An isoleucine, greasy and surrounded by acidic neighbors, stood out on the helical surface of this target, an Actinomycetes protein containing an RNA polymerase sigma factor 70 region 4 type 2 domain. The binder was an antibody Fv. Every structure and binding effect described here was computed, not measured.

Target: MSRDTIRRHTSLPRDEWLTKKAAEREAILIYHDDEGHSWTQTAAHFGLHVDTVRRRARRARRDRAAADTHEDPQSST

Starting Fv: VH: EVQLVESGGGLVQPDGSLRLSCAVSGYSILSGVFWNWIRQTPGKGLEWVASVLIDTFLRYNPSVKGRITISRDGSKNTFYLQMNSLRAEDTAVYYCAKPNRYRRFYYFDVWGQGTLVTVSS VL: DIQLTQSPSSLSASVGDRVTITCRASKSVTDKYGNGLNWYQQKPGRAPKLLIYAASRLQSGVPSRFSGSGSGTDFTLTISSLQPEDFATYYCQQSRILPFTFGQGTKVEIK

Backbone model:
Amino acid sequence: MSRDTIRRHTSLPRDEWLTKKAAEREAILIYHDDEGHSWTQTAAHFGLHVDTVRRRARRARRDRAAADTHEDPQSST
Amino acid sequence: EVQLVESGGGLVQPDGSLRLSCAVSGYSILSGVFWNWIRQTPGKGLEWVASVLIDTFLRYNPSVKGRITISRDGSKNTFYLQMNSLRAEDTAVYYCAKPNRYRRFYYFDVWGQGTLVTVSS
Amino acid sequence: DIQLTQSPSSLSASVGDRVTITCRASKSVTDKYGNGLNWYQQKPGRAPKLLIYAASRLQSGVPSRFSGSGSGTDFTLTISSLQPEDFATYYCQQSRILPFTFGQGTKVEIK
């Protein structure tokens, strides 16, 4: 996510705004990957272009993979 | 420490309305997890009611769709259950719950203590 | 909807006994990512407490006498040596398909 995108929403504290944007990307990932909706259905649901939902889902997958490495309390057993 | 505290339960007449609140501390309501309401009816088990991730991604059990809405307020770190057109079968202890995630699967790792809603006949 | 059926509905056992509770799902709760099946303990007047997630993964702070196993439609919670504090009702819950659903519960009583 670009720094310019972050600054377009300056009415929130920066950390809170970043958390909100990350949650929005995660919603797109869940809707498509976990719940099995098509990219066209996902784009329609969130009111975004297909390229945008695909790009945001890719970022959310990276974020989820990073979190899974840190947050799996039993992965090392 | 993450804590969830329900409030707003009580006695309500049939076809009435009630708003439950879940105050969250130790974790941001704006984070990328589904915030949940789960209820337990007398003599029955547990029933998942609703979840909210973001304001445009809400989920409802079909059994309550159309009568119950979930919402959140980031400025108060609180989420809500608005219940309308209440019926006797809505009498239950209502819990709020925080999920955690293992891959694509969710589990409820922190629960509130519950608030009782009683719909009188 | 996926219905979960637990067996038995209730049981009585002595301290030290091995206790086994089963949960059968009407449809598979397993996919290539694992098992969407969790176990909770609930004591009277209390909220449920998570014991096991993803069928077999022990939640932090839960005693190792609790274990879970299974896949597909058939799952088991085992208490290897029942303790007096294990008097409770136990619930399975699936998180594979909305709506999330719970089993009807198994009440464990200490003799």
């Amino acid at each position: 996510m670009s720094r310019d995108t972050i600054r377009r929403h300056t009415s929130l504290p920066r950390d809170e705004w970043l958390t909100k944007k990350a949650a929005e990307r995660e919603a797109i990932l869940i809707y498509h990957d976990d719940e099995g909706h098509s990219w066209t259905q996902t784009a329609a649901h969130f009111g975004l272009h297909v390229d945008t939902v695909r790009r945001r889902a890719r970022r959310a997958r990276r974020d989820r993979a990073a979190a899974d490495t840190h947050e799996d309390p039993q992965s090392s057993t | 420490e993450v804590q969830l505290v329900e409030s707003g339960g009580g006695l309500v007449q049939p076809d009435g309305s009630l708003r439950l609140s879940c105050a969250v501390s130790g974790y941001s309501i704006l984070s990328g997890v589904f915030w949940n309401w789960i209820r337990q009816t007398p003599g029955k088990g547990l029933e998942w009611v609703a979840s909210v991730l973001i304001d445009t991604f809400l989920r409802y059990n079909p059994s309550v769709k159309g009568r119950i809405t979930i919402s959140r307020d980031g400025s108060k770190n609180t989420f809500y259950l608005q219940m309308n057109s209440l019926r006797a079968e809505d009498t239950a202890v209502y819990y709020c719950a925080k999920p955690n995630r293992y891959r694509r699967f969710y589990y409820f790792d922190v629960w509130g203590q519950g608030t009782l809603v009683t719909v009188s006949s | 909807d996926i219905q979960l059926t637990q067996s038995p509905s209730s049981l009585s056992a002595s301290v030290g006994d091995r206790v086994t509770i089963t949960c059968r799902a009407s449809k598979s709760v397993t996919d290539k990512y694992g098992n969407g099946l969790n176990w909770y303990q609930q004591k009277p007047g209390r909220a449920p407490k998570l014991l096991i997630y993803a069928a077999s993964r022990l939640q932090s702070g839960v005693p190792s006498r609790f274990s879970g196993s299974g896949s597909g439609t058939d799952f088991t919670l085992t208490i290897s040596s029942l303790q007096p504090e294990d008097f409770a009702t136990y619930y399975c819950q699936q998180s594979r398909i909305l709506p999330f659903t719970f089993g009807q519960g198994t009440k464990v009583e200490i003799k």

Binder residues are marked HC (heavy chain) or LC (light chain), numbered sequentially along each chain, and unmarked residues belong to the target. That isoleucine, I30, initially lay against HC F34 and HC F57, while HC R59, HC R101 and LC R57 formed salt bridges with E35, D68 and D72, respectively. Each variant was built on and compared with the reference, the best design up to then.

## Variant 1: HC 57, 59 and 104

HC F to L at position 57, R to P at 59 and R to Y at 104 were together predicted to be highly unfavorable for binding. No reliable pose emerged. In the reference, HC F57 covered A27, I30, Y31 and E35, HC R59 paired with E35, and HC R104 hydrogen-bonded to the backbone of D34. Losing a ring and two positive charges at once left the blame unassigned.

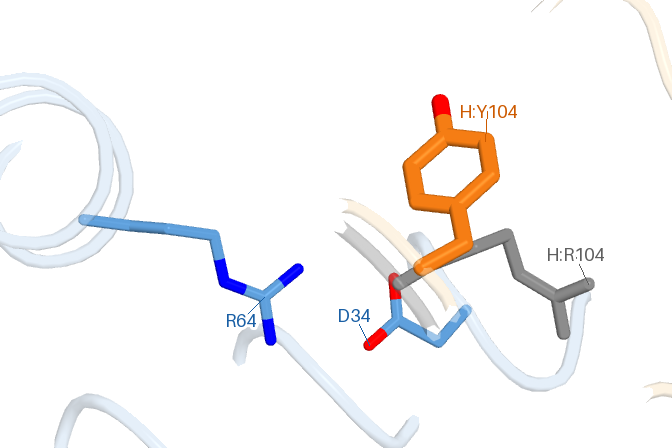
HC R to Y at position 104 near D34 and R64, overlaid on the earlier pose, with the old side chain gray, the new one orange and target residues blue. Throughout, dashed lines are the polar contacts of just the one model drawn; the text goes by what most predictions agree on, which may be fewer bonds.

## Variant 2: HC 54, 56 and 102

With HC I to T at position 54, T to S at 56 and Y to R at 102, the target was predicted to find the binder a tighter partner. This became the reference.

In CDR-H3, HC R102 formed a salt bridge with D72, where tyrosine had only packed. In CDR-H2, HC T54 kept A23 and E24 but let go of A27, and position 56 lost its backbone hydrogen bond to H45. Elsewhere, HC L53 reached E26, HC F57 reached F46, and HC R103 made a backbone hydrogen bond to D68. Extra positive charge plausibly suited the acidic surface, but no mutation was tested alone.

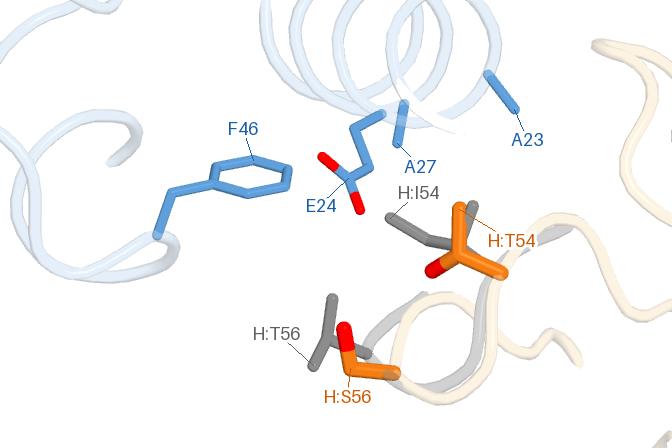
HC I to T at position 54 and T to S at 56, with A23, E24, A27 and F46.

## Variant 3: HC 53

Taken on its own, HC L to I at position 53 appeared to favor binding in the model, and it was carried forward. Leucine had touched E26 and A27. Isoleucine kept only A27, while HC V33 gained contact with A23. Branching closer to the backbone may have let the loops settle better against the helix.

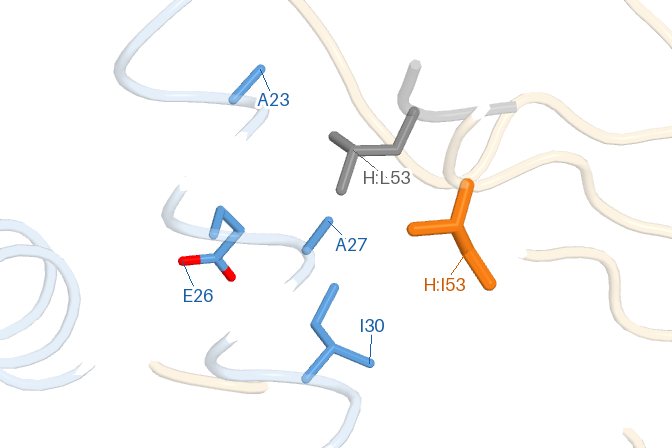
HC L to I at position 53, with A23, E26, A27 and I30.

## Variant 4: HC 30, 31 and 57

Making HC L to Y at position 30, S to H at 31 and F to Y at 57 compromised predicted binding. Yet the interface grew. HC Y30 added L12 to its existing K20 contact, and HC Y57 added H45, F46 and a hydrogen bond to E35. HC H31, however, merely packed against T19, where serine had hydrogen-bonded. That lost bond or the added bulk may have mattered, but the contacts did not settle it.

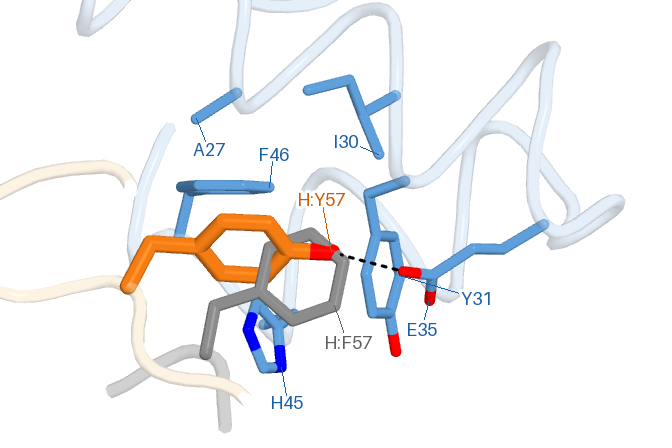
HC F to Y at position 57, with A27, I30, Y31, E35, H45 and F46.

## Variant 5: HC 101

After HC R to Y at position 101, the binder showed a large loss in predicted affinity relative to the reference. The model could no longer place it with confidence. This CDR-H3 arginine had formed a salt bridge with E26 while lying against R64. Its pairing with acid evidently outweighed the nearby like charge, and a neutral ring could not substitute.

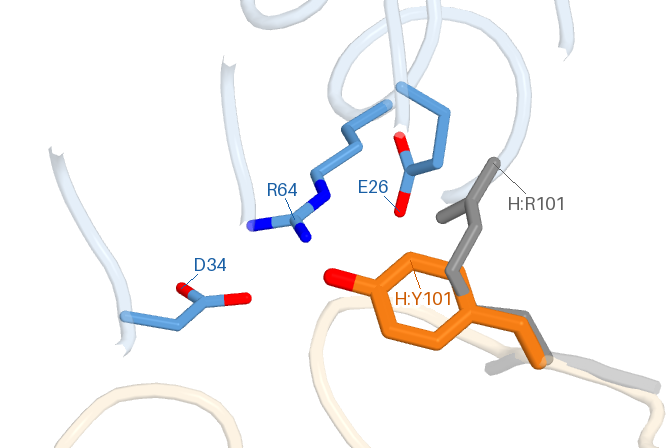
HC R to Y at position 101, overlaid on the earlier pose, with E26, D34 and R64.

## Variant 6: HC 101, 104 and 109

With HC R to W at position 101, R to H at 104 and D to E at 109, the complex was expected to form far less readily. The pose was again uncertain. The arginines had engaged E26 and D34, respectively, while HC D109 had no stable contact. Given variant 5, the mutation at 101 might have been enough.

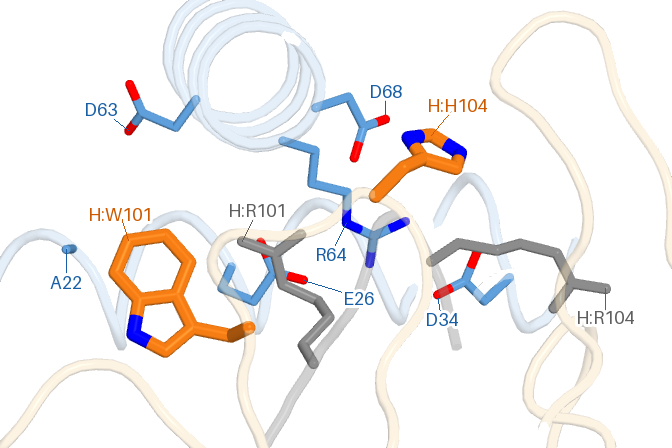
HC R to W at position 101 and R to H at 104, with target residues including E26, D34, R64 and D68.

## Variant 7: HC 57 and 109, LC 53

HC F to L at position 57, HC D to Y at 109 and LC Y to M at 53 were computed to be strongly unfavorable. No convincing pose remained. Only HC F57 had consistently touched the target, making its lost ring a natural suspect, although the other mutations could have disturbed the Fv itself.

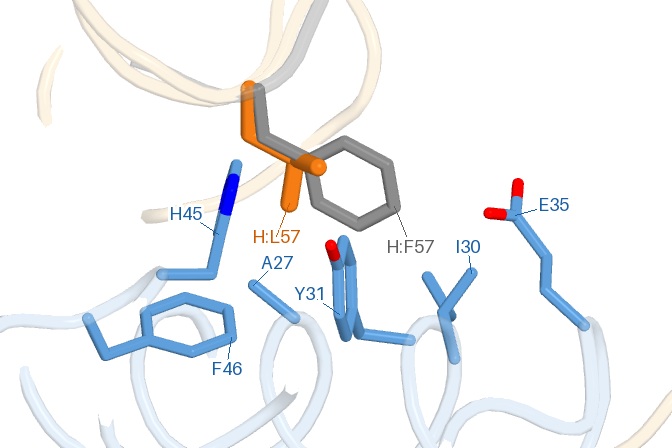
HC F to L at position 57, overlaid on the earlier pose, with target residues including A27, I30, Y31 and E35.

## Variant 8: HC 107

HC Y to N at position 107 made the binder a looser partner for the target, by prediction. Neither residue made lasting contact, yet the pose moved. HC V33 left A23, HC I53 left A27, HC R101 lost its E26 salt bridge, and HC R104 approached the like-charged R64. The tyrosine probably helped hold CDR-H3 in shape.

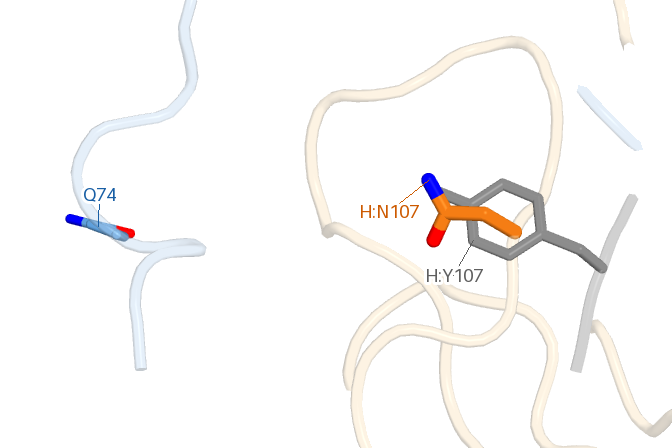
HC Y to N at position 107, with Q74.

## Variant 9: HC 106, LC 53 and 98

Taken together, HC Y to K at position 106, LC Y to E at 53 and LC L to K at 98 appeared to disfavor modelled binding heavily.

HC Y106 had hydrogen-bonded to E26 and packed against I30. Lysine formed a salt bridge with E26 but gave up the packing. LC E53 made no stable contact, and LC K98 only grazed I30 and E35. The pose shifted, breaking the contacts of HC V33 and HC I53 and the bridge from HC R101 to E26. The lysine may have competed for that acid, though its role was not isolated.

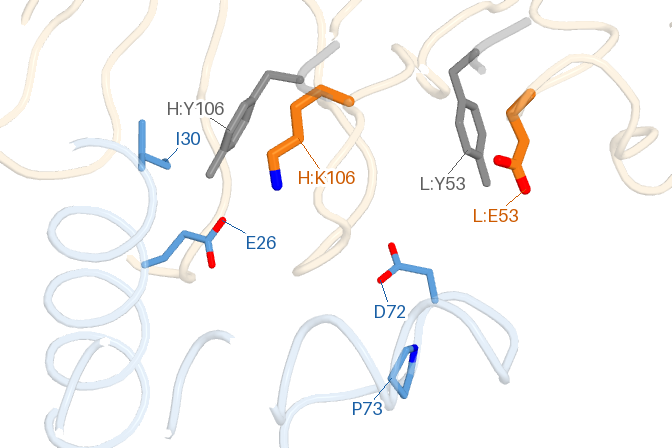
HC Y to K at position 106 and LC Y to E at 53, with E26, I30, D72 and P73.

## Variant 10: HC 99

HC P to S at position 99 improved predicted binding and gave a new reference. Neither residue steadily touched the target, and packing was actually lost between HC V33 and A23, HC I53 and A27, and HC R103 and D68. The contacts therefore did not explain the gain. Removing proline's constraint at the base of CDR-H3 may have let the loop relax.

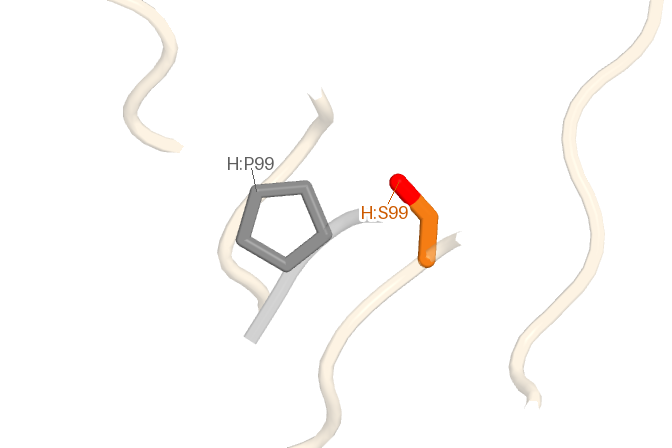
HC P to S at position 99, with no target residue near enough to draw.

## Variant 11: HC 104

HC R to N at position 104 brought a loss in computed affinity. Arginine had rested against D34, whereas asparagine only brushed D34 and R64. A long, positive side chain seemed better suited to reaching this acid, even without a salt bridge.

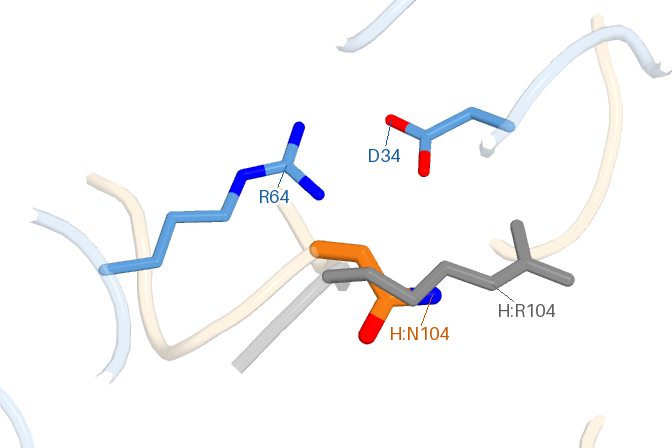
HC R to N at position 104, with D34 and R64.

## Variant 12: HC 31, 34 and 57

After HC S to G at position 31, F to S at 34 and F to L at 57, the complex was predicted to form much less readily.

Position 31 skimmed T19 and A23 both before and after. HC S34 lost I30, and HC L57 kept A27 and I30 but no longer reached Y31 or F46. HC I53 and HC S56 gained contacts, but CDR-H3 lost the HC R101 bridge to D68, the HC R104 packing on D34 and the HC Y106 hydrogen bond to E26. Removing both rings likely weakened the hydrophobic center and unsettled its surroundings.

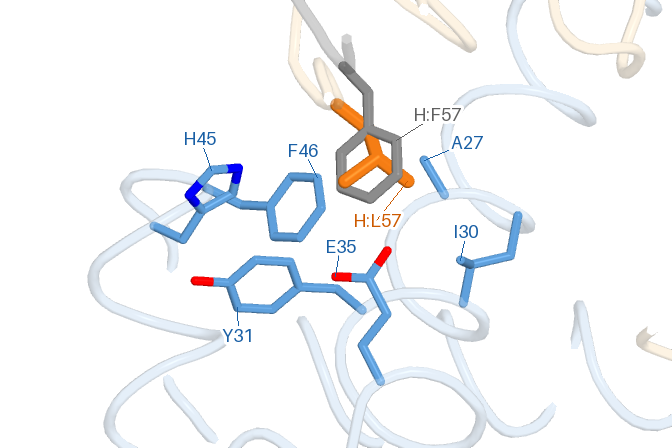
HC F to L at position 57, with A27, I30, Y31, E35, H45 and F46.

## Variant 13: HC 59

HC R to H at position 59 was sharply unfavorable in the prediction. The CDR-H2 arginine had formed a salt bridge with E35, and with histidine no trustworthy pose was found. Shorter and mostly uncharged at neutral pH, histidine presumably could not maintain that anchor.

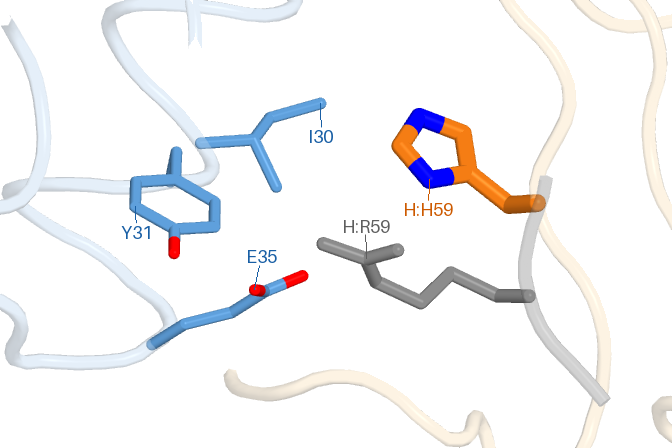
HC R to H at position 59, with I30, Y31 and E35.

## Variant 14: HC 54, 55 and 101

HC T to N at position 54, D to E at 55 and R to E at 101 gave the target a far looser predicted partner. The placement became unreliable. HC T54 had packed against A23 and E24, HC D55 had grazed K20, and HC R101 now bridged both E26 and D68 in the reference. Glutamate between those acids would likely be repelled, even with R64 nearby.

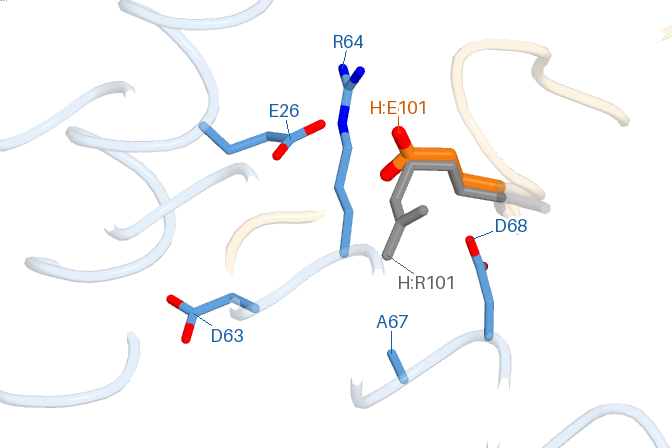
HC R to E at position 101, overlaid on the earlier pose, with E26, D63, R64, A67 and D68.

## Variant 15: HC 30, 101 and 102

In combination, HC L to R at position 30, R to D at 101 and R to H at 102 appeared to disfavor binding severely in the model. No dependable pose resulted. HC L30 had packed against E16, and HC R102 by now only brushed D68 and D72. Charge reversal at 101 was the likeliest cause, since every variant lacking that arginine had fared very poorly.

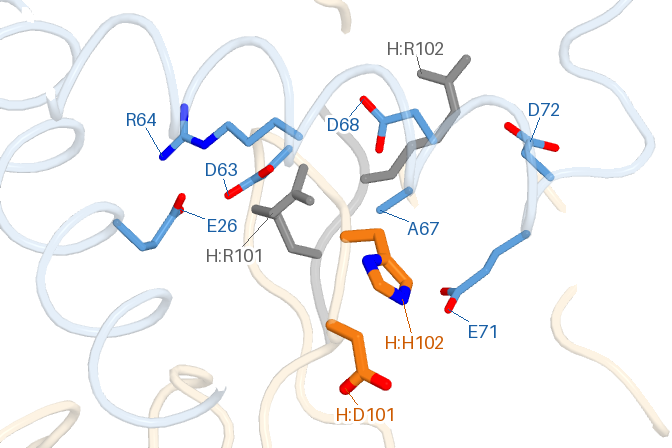
HC R to D at position 101 and R to H at 102, overlaid on the earlier pose, with target residues including E26, R64, D68 and D72.

## What the predictions favored

Variant 10 was the best design, with a confidently modelled interface and far better predicted binding than the start. It carried HC L to I at position 53, I to T at 54, T to S at 56, P to S at 99 and Y to R at 102.

Final Fv: VH: EVQLVESGGGLVQPDGSLRLSCAVSGYSILSGVFWNWIRQTPGKGLEWVASVITDSFLRYNPSVKGRITISRDGSKNTFYLQMNSLRAEDTAVYYCAKSNRRRRFYYFDVWGQGTLVTVSS VL: DIQLTQSPSSLSASVGDRVTITCRASKSVTDKYGNGLNWYQQKPGRAPKLLIYAASRLQSGVPSRFSGSGSGTDFTLTISSLQPEDFATYYCQQSRILPFTFGQGTKVEIK

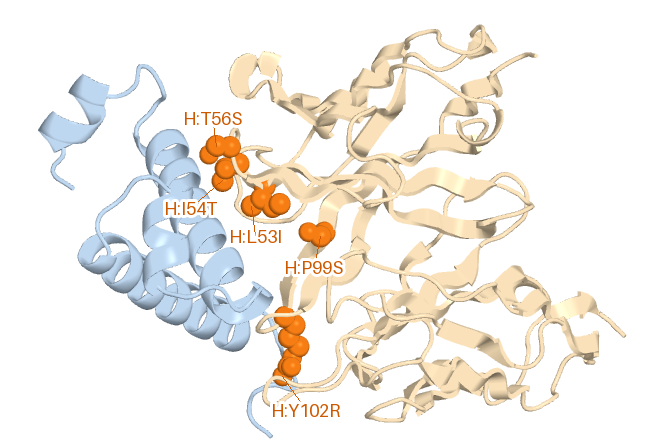
The final complex, target pale blue and binder pale orange, with side chains that differ from the start as orange spheres.

The predictions favored an aromatic center ringed by arginines. The clearest needs were HC R59 for E35 and HC R101 for E26 and D68, followed by HC R104 against D34. LC R57 also paired with D72, but was never varied. In the center, HC F34 and HC F57 covered I30, with the latter extending to A27, Y31 and F46, while HC Y106 hydrogen-bonded to E26. Those three were only changed in combinations, so their individual importance was less certain.

Behind the contacts, the models preferred isoleucine at HC 53, serine at HC 99 and tyrosine at HC 107. They argued against neutralizing or reversing the anchoring arginines, shrinking the central rings, and assuming that extra contacts meant a better binder.